Designing a minibinder against a DUF370 protein

The starting design was a 91-residue minibinder that laid two strands and two helices against its target, a DUF370 domain-containing protein from a Clostridia bacterium. None of these binders was made or tested; structures and binding effects alike are predictions.

Target: MYLHIGNDESIPLREIIAIIDLDTVASSLPVQELLDIAQRNGKLVSPVGGSKPKSCIITDQKYYLSTISALTLARRVKQWGMDEEVFA

Starting design: DDEDEDEIELLIMEGTVDGHPVIIVVAYRPPKKGRRRKLTKKEKEKLEKDFVKRLKKAMKGSSSNSEQVERVIKFLAEIFAKALAELLAQQ

The predicted pose of the binder on its target:
Amino acid sequence: MYLHIGNDESIPLREIIAIIDLDTVASSLPVQELLDIAQRNGKLVSPVGGSKPKSCIITDQKYYLSTISALTLARRVKQWGMDEEVFA
Amino acid sequence: DDEDEDEIELLIMEGTVDGHPVIIVVAYRPPKKGRRRKLTKKEKEKLEKDFVKRLKKAMKGSSSNSEQVERVIKFLAEIFAKALAELLAQQ
């Protein structure tokens, strides 16, 4: 089971640790420190073409920046992980 | 009796980072299905410990500042623990 995060990239669900919404929080100190750690360790993967990221997916291997919002990605993960209707 | 070791449950958690909303999604393998409608104290502690362990491994690197790493892990672990407690309280 894989989560599609854009740019023809898919991440195995079992490797996902957390998804952080960047749309409103990119300037917060803990989030900036997280991204700095990822970049300094050579583990930060940016969107193709320099598009503005909306989310950061932390995995066992790398940190992926995606132009898809964390809420949208969370909905997709929920659909793949559960055989339930998503409609409210 | 169907034991599906590939079954994954999702915890979707909302927290704040310096007043800004953050959404944390954690995928994990739950204990096998049964009559358990609540996580035990032992299971809750295991999930929290495993989350911290995974974060530490994911943030490990030769260029990392250990104090910076610990601050970020502590922050995310606190959000995880709060969201888990709220989820359990509503069951």
């Amino acid at each position: 089971m894989y989560l599609h995060i854009g740019n023809d990239e898919s991440i195995p669900l079992r490797e996902i640790i957390a998804i952080i919404d960047l749309d409103t929080v990119a300037s917060s100190l803990p989030v900036q420190e997280l991204l700095d750690i990822a970049q300094r360790n050579g583990k930060l993967v940016s969107p193709v073409g320099g598009s503005k990221p909306k989310s950061c997916i932390i995995t066992d291997q790398k940190y992926y920046l995606s132009t898809i919002s964390a809420l949208t990605l969370a909905r997709r993960v929920k659909q793949w992980g559960m055989d339930e209707e998503v409609f409210a | 009796d169907d034991e599906d070791e590939d079954e994954i449950e999702l915890l979707i958690m909302e927290g704040t980072v310096d007043g800004h909303p953050v959404i944390i999604v954690v995928a994990y393998r739950p204990p096998k299905k049964g009559r358990r409608r609540k996580l035990t104290k032992k299971e809750k502690e295991k999930l929290e410990k495993d989350f911290v362990k995974r974060l530490k491994k994911a943030m490990k690197g030769s260029s990392s500042n250990s104090e910076q790493v610990e601050r970020v892990i502590k922050f995310l672990a606190e959000i995880f623990a709060k969201a888990l407690a709220e989820l359990l309280a509503q069951q």

The binder's strands covered target residues including Ala18, Ile19 and Val77. Its first helix gathered Phe51, Arg54 and Leu55 around target Ile17, while its second lay along target Pro30, Glu33, Leu34 and Ile37. Each round changed binder residues in the best design so far, called the reference.

1. The first round changed arginine 54 to lysine, serine 62 to valine and arginine 71 to asparagine. Arg54 had hydrogen-bonded to the target backbone at Arg14, Glu15 and Ile16, touched Ile17 and paired with Asp60. Ser62 had grazed target Asn41, and Arg71 had paired with target Glu33. The predicted loss was large. No reliable placement emerged, perhaps because lysine keeps the charge but cannot reproduce arginine's fan of hydrogen bonds.

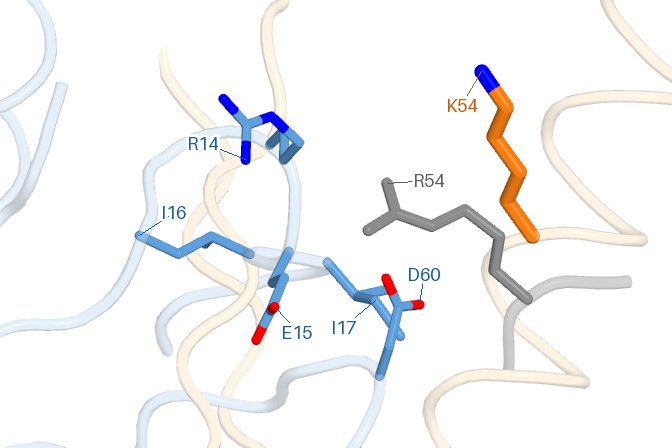
Arginine 54 (gray) to lysine (orange), overlaid on the earlier pose, with target Arg14 to Ile17 and Asp60 (blue). Throughout, dashed lines are the polar contacts of just the one model drawn; only those that persist from model to model count as bonds in the text.

2. Next came isoleucine 8 to glutamate, proline 21 to threonine and alanine 58 to isoleucine. On the target, Ile8 had touched Arg14, Pro21 had brushed Thr24 and Val25, and Ala58's backbone had bonded to Lys43 and Tyr63. This design was predicted to bind better and became the reference. Binder Thr21 and Ile23 now paired backbones with target Asp21 and Ile19, while Ile58 rested against target Gln61 and Tyr63. Threonine has the backbone NH that proline lacks, so better strand pairing may have contributed.

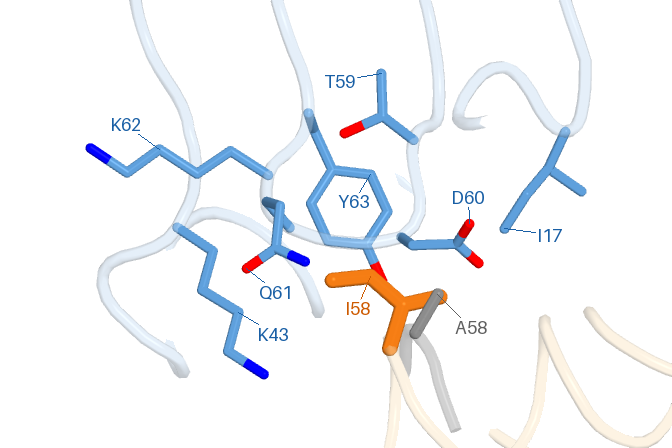
Alanine 58 to isoleucine, with target Lys43, Gln61 and Tyr63.

3. Glutamate 5 went to glutamine and arginine 71 to methionine. Only Arg71 had a steady partner, target Glu33. Predicted binding stayed level, and the reference stood. Met71 lay against target Leu29 and Glu33, suggesting that packing could replace this salt bridge.

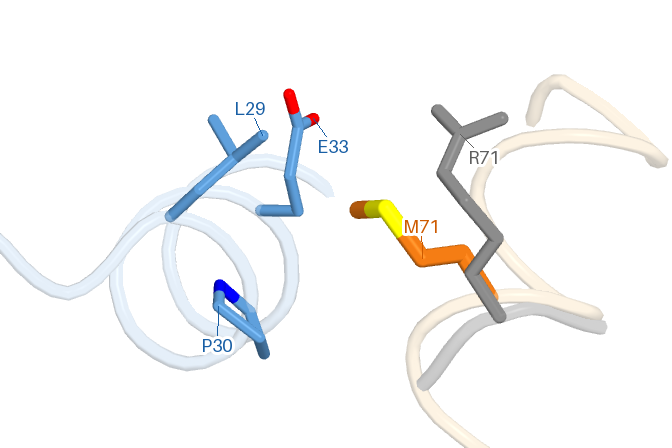
Arginine 71 to methionine, with target Leu29, Pro30 and Glu33.

4. This round took threonine 16 to glutamate and serine 62 to proline. Thr16 had no lasting contact, and Ser62 had skimmed target Asn41. The prediction hardly moved, so neither was kept. Their contacts stayed the same, probably reflecting peripheral roles.

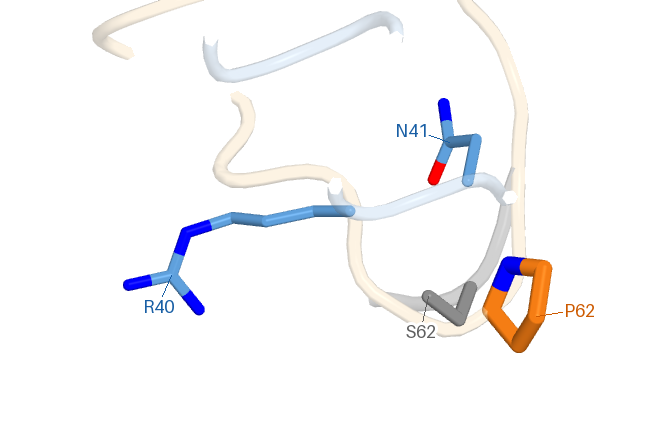
Serine 62 to proline, with target Arg40 and Asn41.

5. The changes were glutamate 5 to methionine, glutamate 14 to proline and leucine 76 to methionine. Only Leu76 had reached the target, faintly, at Ile20 and Ile58. Binding was predicted to be similar, leaving the reference in place. Met76 settled against target Ile20, and binder Val25 paired backbones with target Ile17, apparently without net benefit.

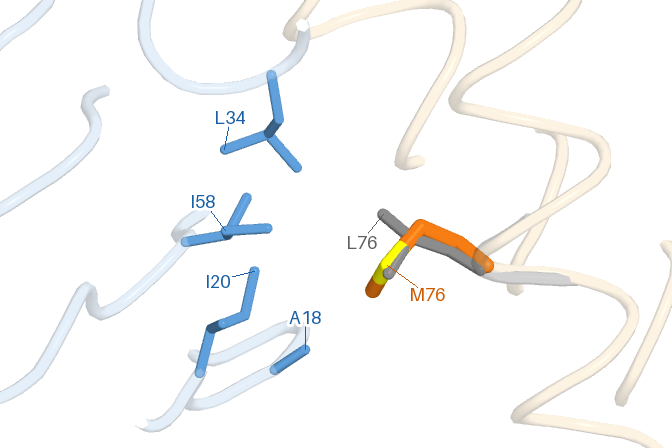
Leucine 76 to methionine, with target Ile20, Leu34 and Ile58.

6. Histidine 20 went to tyrosine, methionine 59 to tryptophan and glutamine 68 to methionine. On the target, His20 had contacted Val25, Ser27 and Ser28; Met59, Ile37 and Asn41; and Gln68, Glu33, Asp36 and Ile37. A predicted loss followed. Trp59 swapped its partners for target Tyr63, while Tyr20 and Met68 lacked the hydrogen bonds to target Ser28 and Asp36. Tryptophan may have been too bulky for methionine's place, though its effect was not isolated.

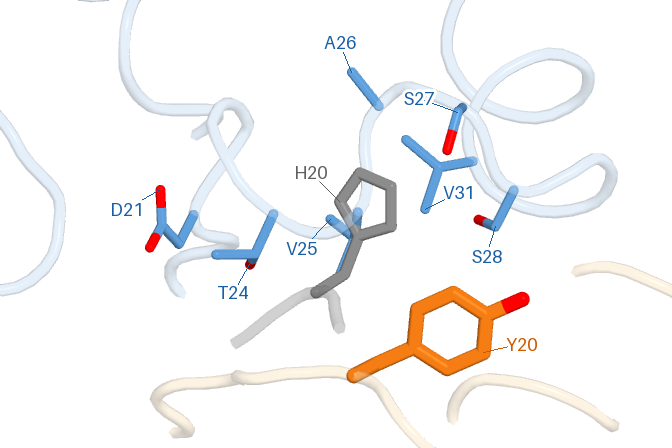
Histidine 20 to tyrosine, with target Val25, Ser27 and Ser28.

7. Then came glutamate 5 to aspartate, arginine 54 to phenylalanine and lysine 60 to methionine. Glu5 had no regular partner, Arg54 had held its polar network, and Lys60 had brushed target Asn41 and Lys43. The variant was predicted to bind far worse. Phe54 kept only target Ile17, and Met60 made no lasting contact. The likely cost was a ring that could supply neither the backbone bonds nor the salt bridge.

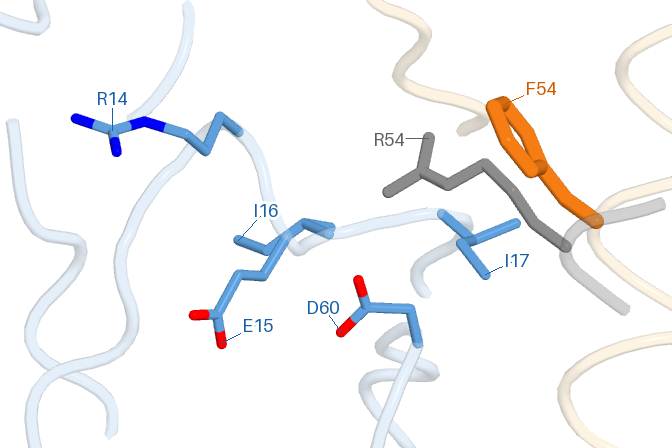
Arginine 54 to phenylalanine, with target Arg14 to Ile17 and Asp60.

8. Leucine 10 went to methionine, aspartate 18 to serine and leucine 76 to phenylalanine. Leu10 had touched target Leu13, Asp18 nothing consistently, and Leu76 the edges of target Ile20 and Ile58. With predicted binding about equal, the reference remained. Met10 kept its partner and Phe76 met target Ile20 and Leu34, but binder Val69 and Val72 left target Ile37, a trade that may have cancelled out.

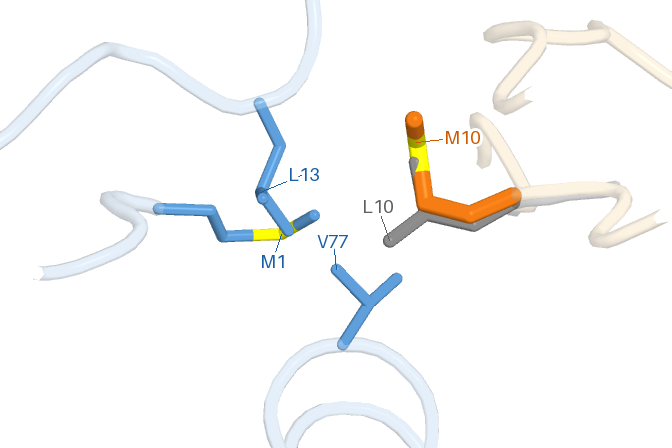
Leucine 10 to methionine, with target Met1, Leu13 and Val77.

9. This round combined valine 25 to threonine, leucine 55 to tyrosine and phenylalanine 75 to tyrosine. On the target, Val25 had touched Ile16 and Val77; Leu55, Ile17; and Phe75, Pro30 and Val31. The result was a large predicted loss. The binder could not be placed with confidence. Each change brought a hydroxyl to a nonpolar contact, where burying it may have been costly.

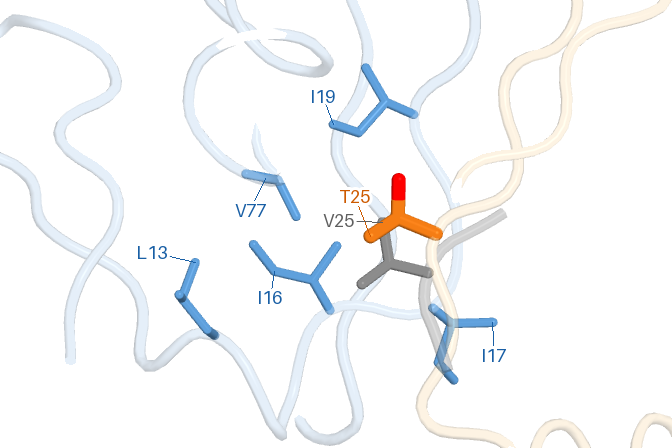
Valine 25 to threonine, with target Ile16, Ile19 and Val77.

10. Arginine 54 went to phenylalanine, serine 62 to glycine and valine 69 to proline. Arg54 had gripped the target backbone and Asp60, Ser62 had grazed target Asn41, and Val69 had touched target Ile37. Predicted binding fell sharply. There was no dependable pose to inspect, but proline may have disrupted the second helix, compounding the loss of arginine.

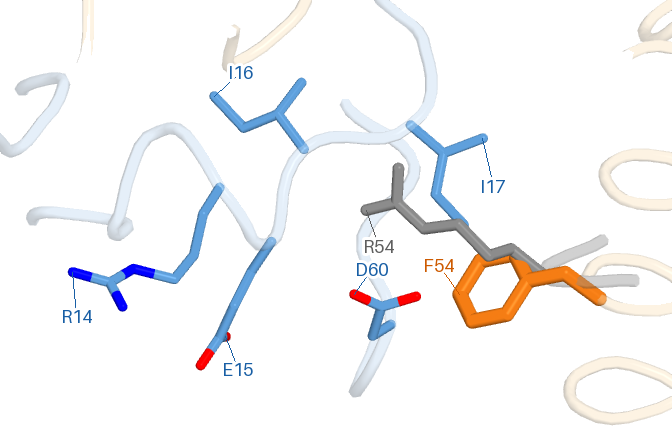
Arginine 54 to phenylalanine, overlaid on the earlier pose, with target Arg14 to Ile17 and Asp60.

11. The next pair was glutamate 9 to glutamine and histidine 20 to isoleucine. Glu9 had no stable contact; His20 had touched target Val25, Ser27 and Ser28, bonding to the last one's backbone. A predicted gain made this the reference. Gln9 stayed free, while binder Ile20 met target Val25, Ser28 and Val31. A branched, nonpolar side chain probably suited those valines well enough to outweigh the missing bond.

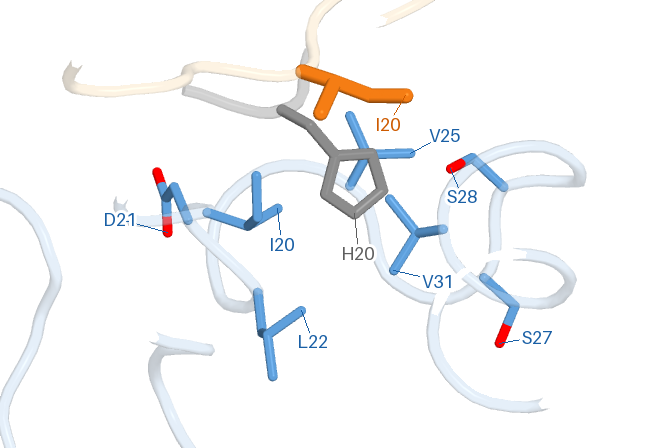
Histidine 20 to isoleucine, with target Val25, Ser28 and Val31.

12. Phenylalanine 51 went to glutamine, methionine 59 to alanine and phenylalanine 75 to tyrosine. On the target, Phe51 had covered Ile17; Met59, Ile37 and Asn41; and Phe75, Pro30. This design was predicted to bind much worse. Gln51 bonded to target Ile17's backbone, Ala59's backbone bonded to target Tyr63, and Tyr75 kept its partner. The new bonds apparently could not repay the lost hydrophobic packing.

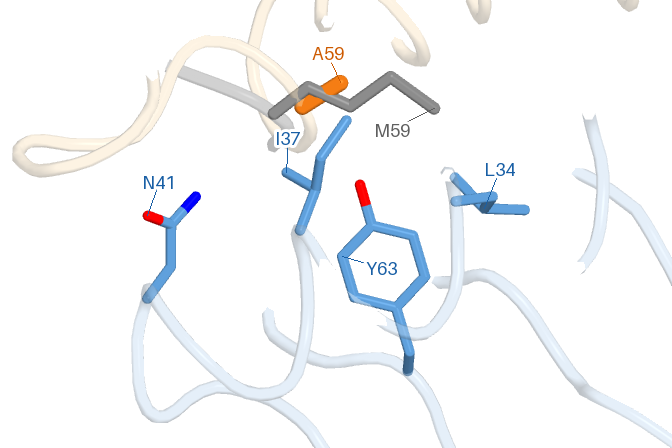
Methionine 59 to alanine, with target Ile37, Asn41 and Tyr63.

13. Here the changes were phenylalanine 51 to isoleucine and phenylalanine 75 to isoleucine. The rings had rested on target Ile17 and Pro30, respectively. There was a predicted loss. Ile75 held its contact, but Ile51 scarcely reached its partner, suggesting that the shorter side chain left target Ile17 less well covered.

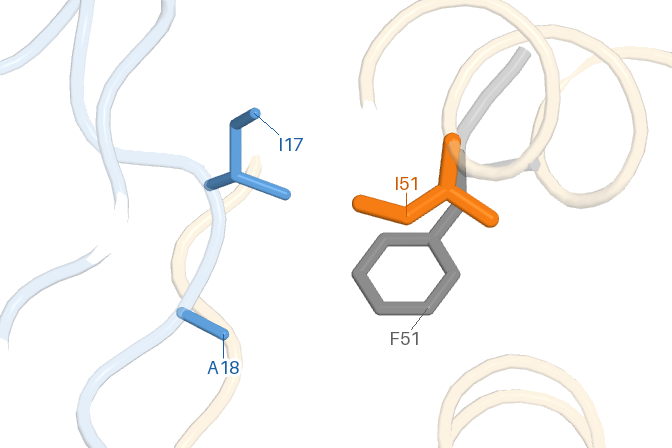
Phenylalanine 51 to isoleucine, with target Ile17 and Ala18.

14. Isoleucine 12 went to valine, valine 25 to leucine and serine 62 to proline. Ile12 had touched target Val77 and Lys78, and Val25 target Ile16 and Val77; Ser62 by now had no steady partner. The combination was predicted to bind better and became the reference. Val12 and Leu25 kept those contacts, Leu25 also paired backbones with target Ile17, and Pro62 grazed target Asn41. Because that pairing had brought no predicted gain in round 5, fuller packing by leucine may have mattered, although no change was isolated.

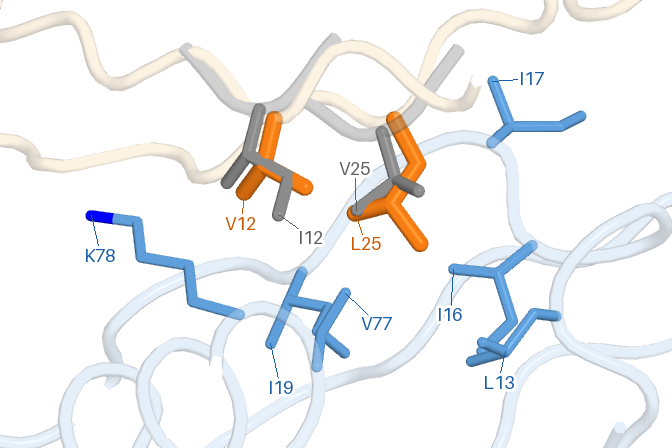
Valine 25 to leucine and isoleucine 12 to valine, with target Ile16, Ile17, Val77 and Lys78.

15. Next were isoleucine 58 to arginine, glutamine 68 to glutamate and valine 72 to threonine. Binder Ile58 had contacted target Lys43, Gln61 and Tyr63. Gln68 had bonded to target Asp36 and Arg40, and Val72 had touched target Glu33, Leu34 and Ile37. The predicted loss was steep. The binder shifted: Arg58 bonded to target Asp60 and the Arg14 and Glu15 backbone, Glu68 paired with target Lys43, and Thr72 met target Tyr63. Binder Arg54 lost its bond to target Arg14, so the binder's two arginines may have competed for one site.

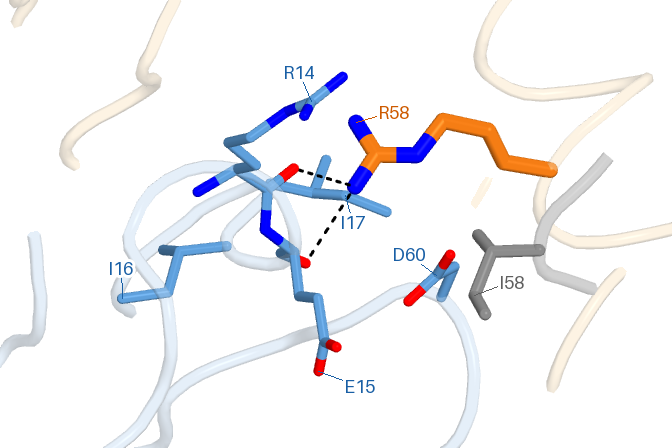
Isoleucine 58 to arginine, the old binder overlaid on the new pose, with target Arg14, Glu15 and Asp60.

16. Isoleucine 58 went to valine, methionine 59 to phenylalanine and leucine 76 to isoleucine. The first had contacted target Lys43, Gln61 and Tyr63, the second target Ile37 and Asn41, and the third, lightly, target Ile20 and Ile58. The variant was predicted to bind worse. Val58 now lay against target Ile17, Asp60 and Tyr63, Phe59 met target Leu34, Ile37 and Tyr63, and Ile76 remained marginal. Position 59 lost its bond to target Asn41 and binder Leu55 left target Ile17, hinting at a less well seated helix.

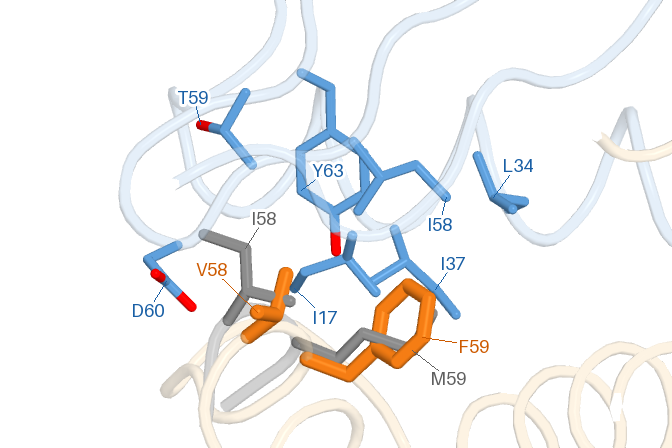
Isoleucine 58 to valine and methionine 59 to phenylalanine, with target Ile17, Leu34, Ile37 and Tyr63.

The best design came from round 14 and also carried the changes of rounds 2 and 11. It was predicted to bind far better than the start, with a confidently modelled interface.

Final design: DDEDEDEEQLLVMEGTVDGITVIILVAYRPPKKGRRRKLTKKEKEKLEKDFVKRLKKIMKGPSSNSEQVERVIKFLAEIFAKALAELLAQQ

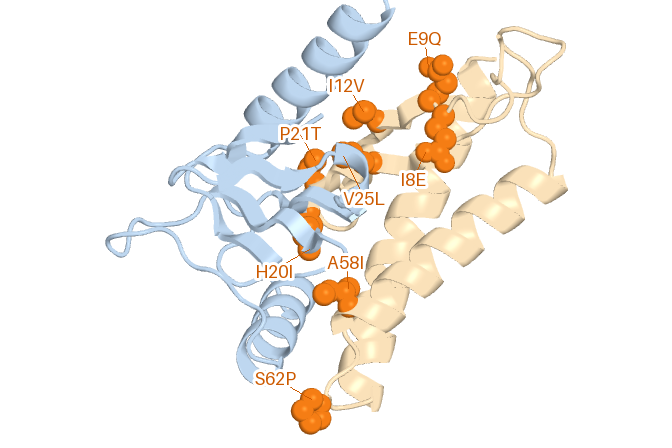
The final complex, target pale blue and binder pale orange, with side chains that differ from the start as orange spheres.

So what does this target want? The predictions favor a binder strand that pairs with the target backbone at Ile17, Ile19 and Asp21, with a free backbone NH at binder position 21 and aliphatic side chains at 20, 23 and 25. On the first helix, they favor Arg54 for the target backbone and Asp60, Phe51 and Leu55 around target Ile17, isoleucine at 58 against target Tyr63, and flexible Met59 beside target Ile37. On the second, they favor Gln68 for hydrogen bonds and nonpolar Val69, Val72 and Phe75 along the target helix. Binder positions 10, 62, 71 and 76 allowed some variation.

Because changes came in groups, the cautions are inferences. The predictions argue against replacing the binder's Arg54 or putting a rival arginine nearby, shrinking Phe51, swapping Met59 for alanine or an aromatic ring, placing proline within the second helix, and bringing polar groups into the hydrophobic contacts.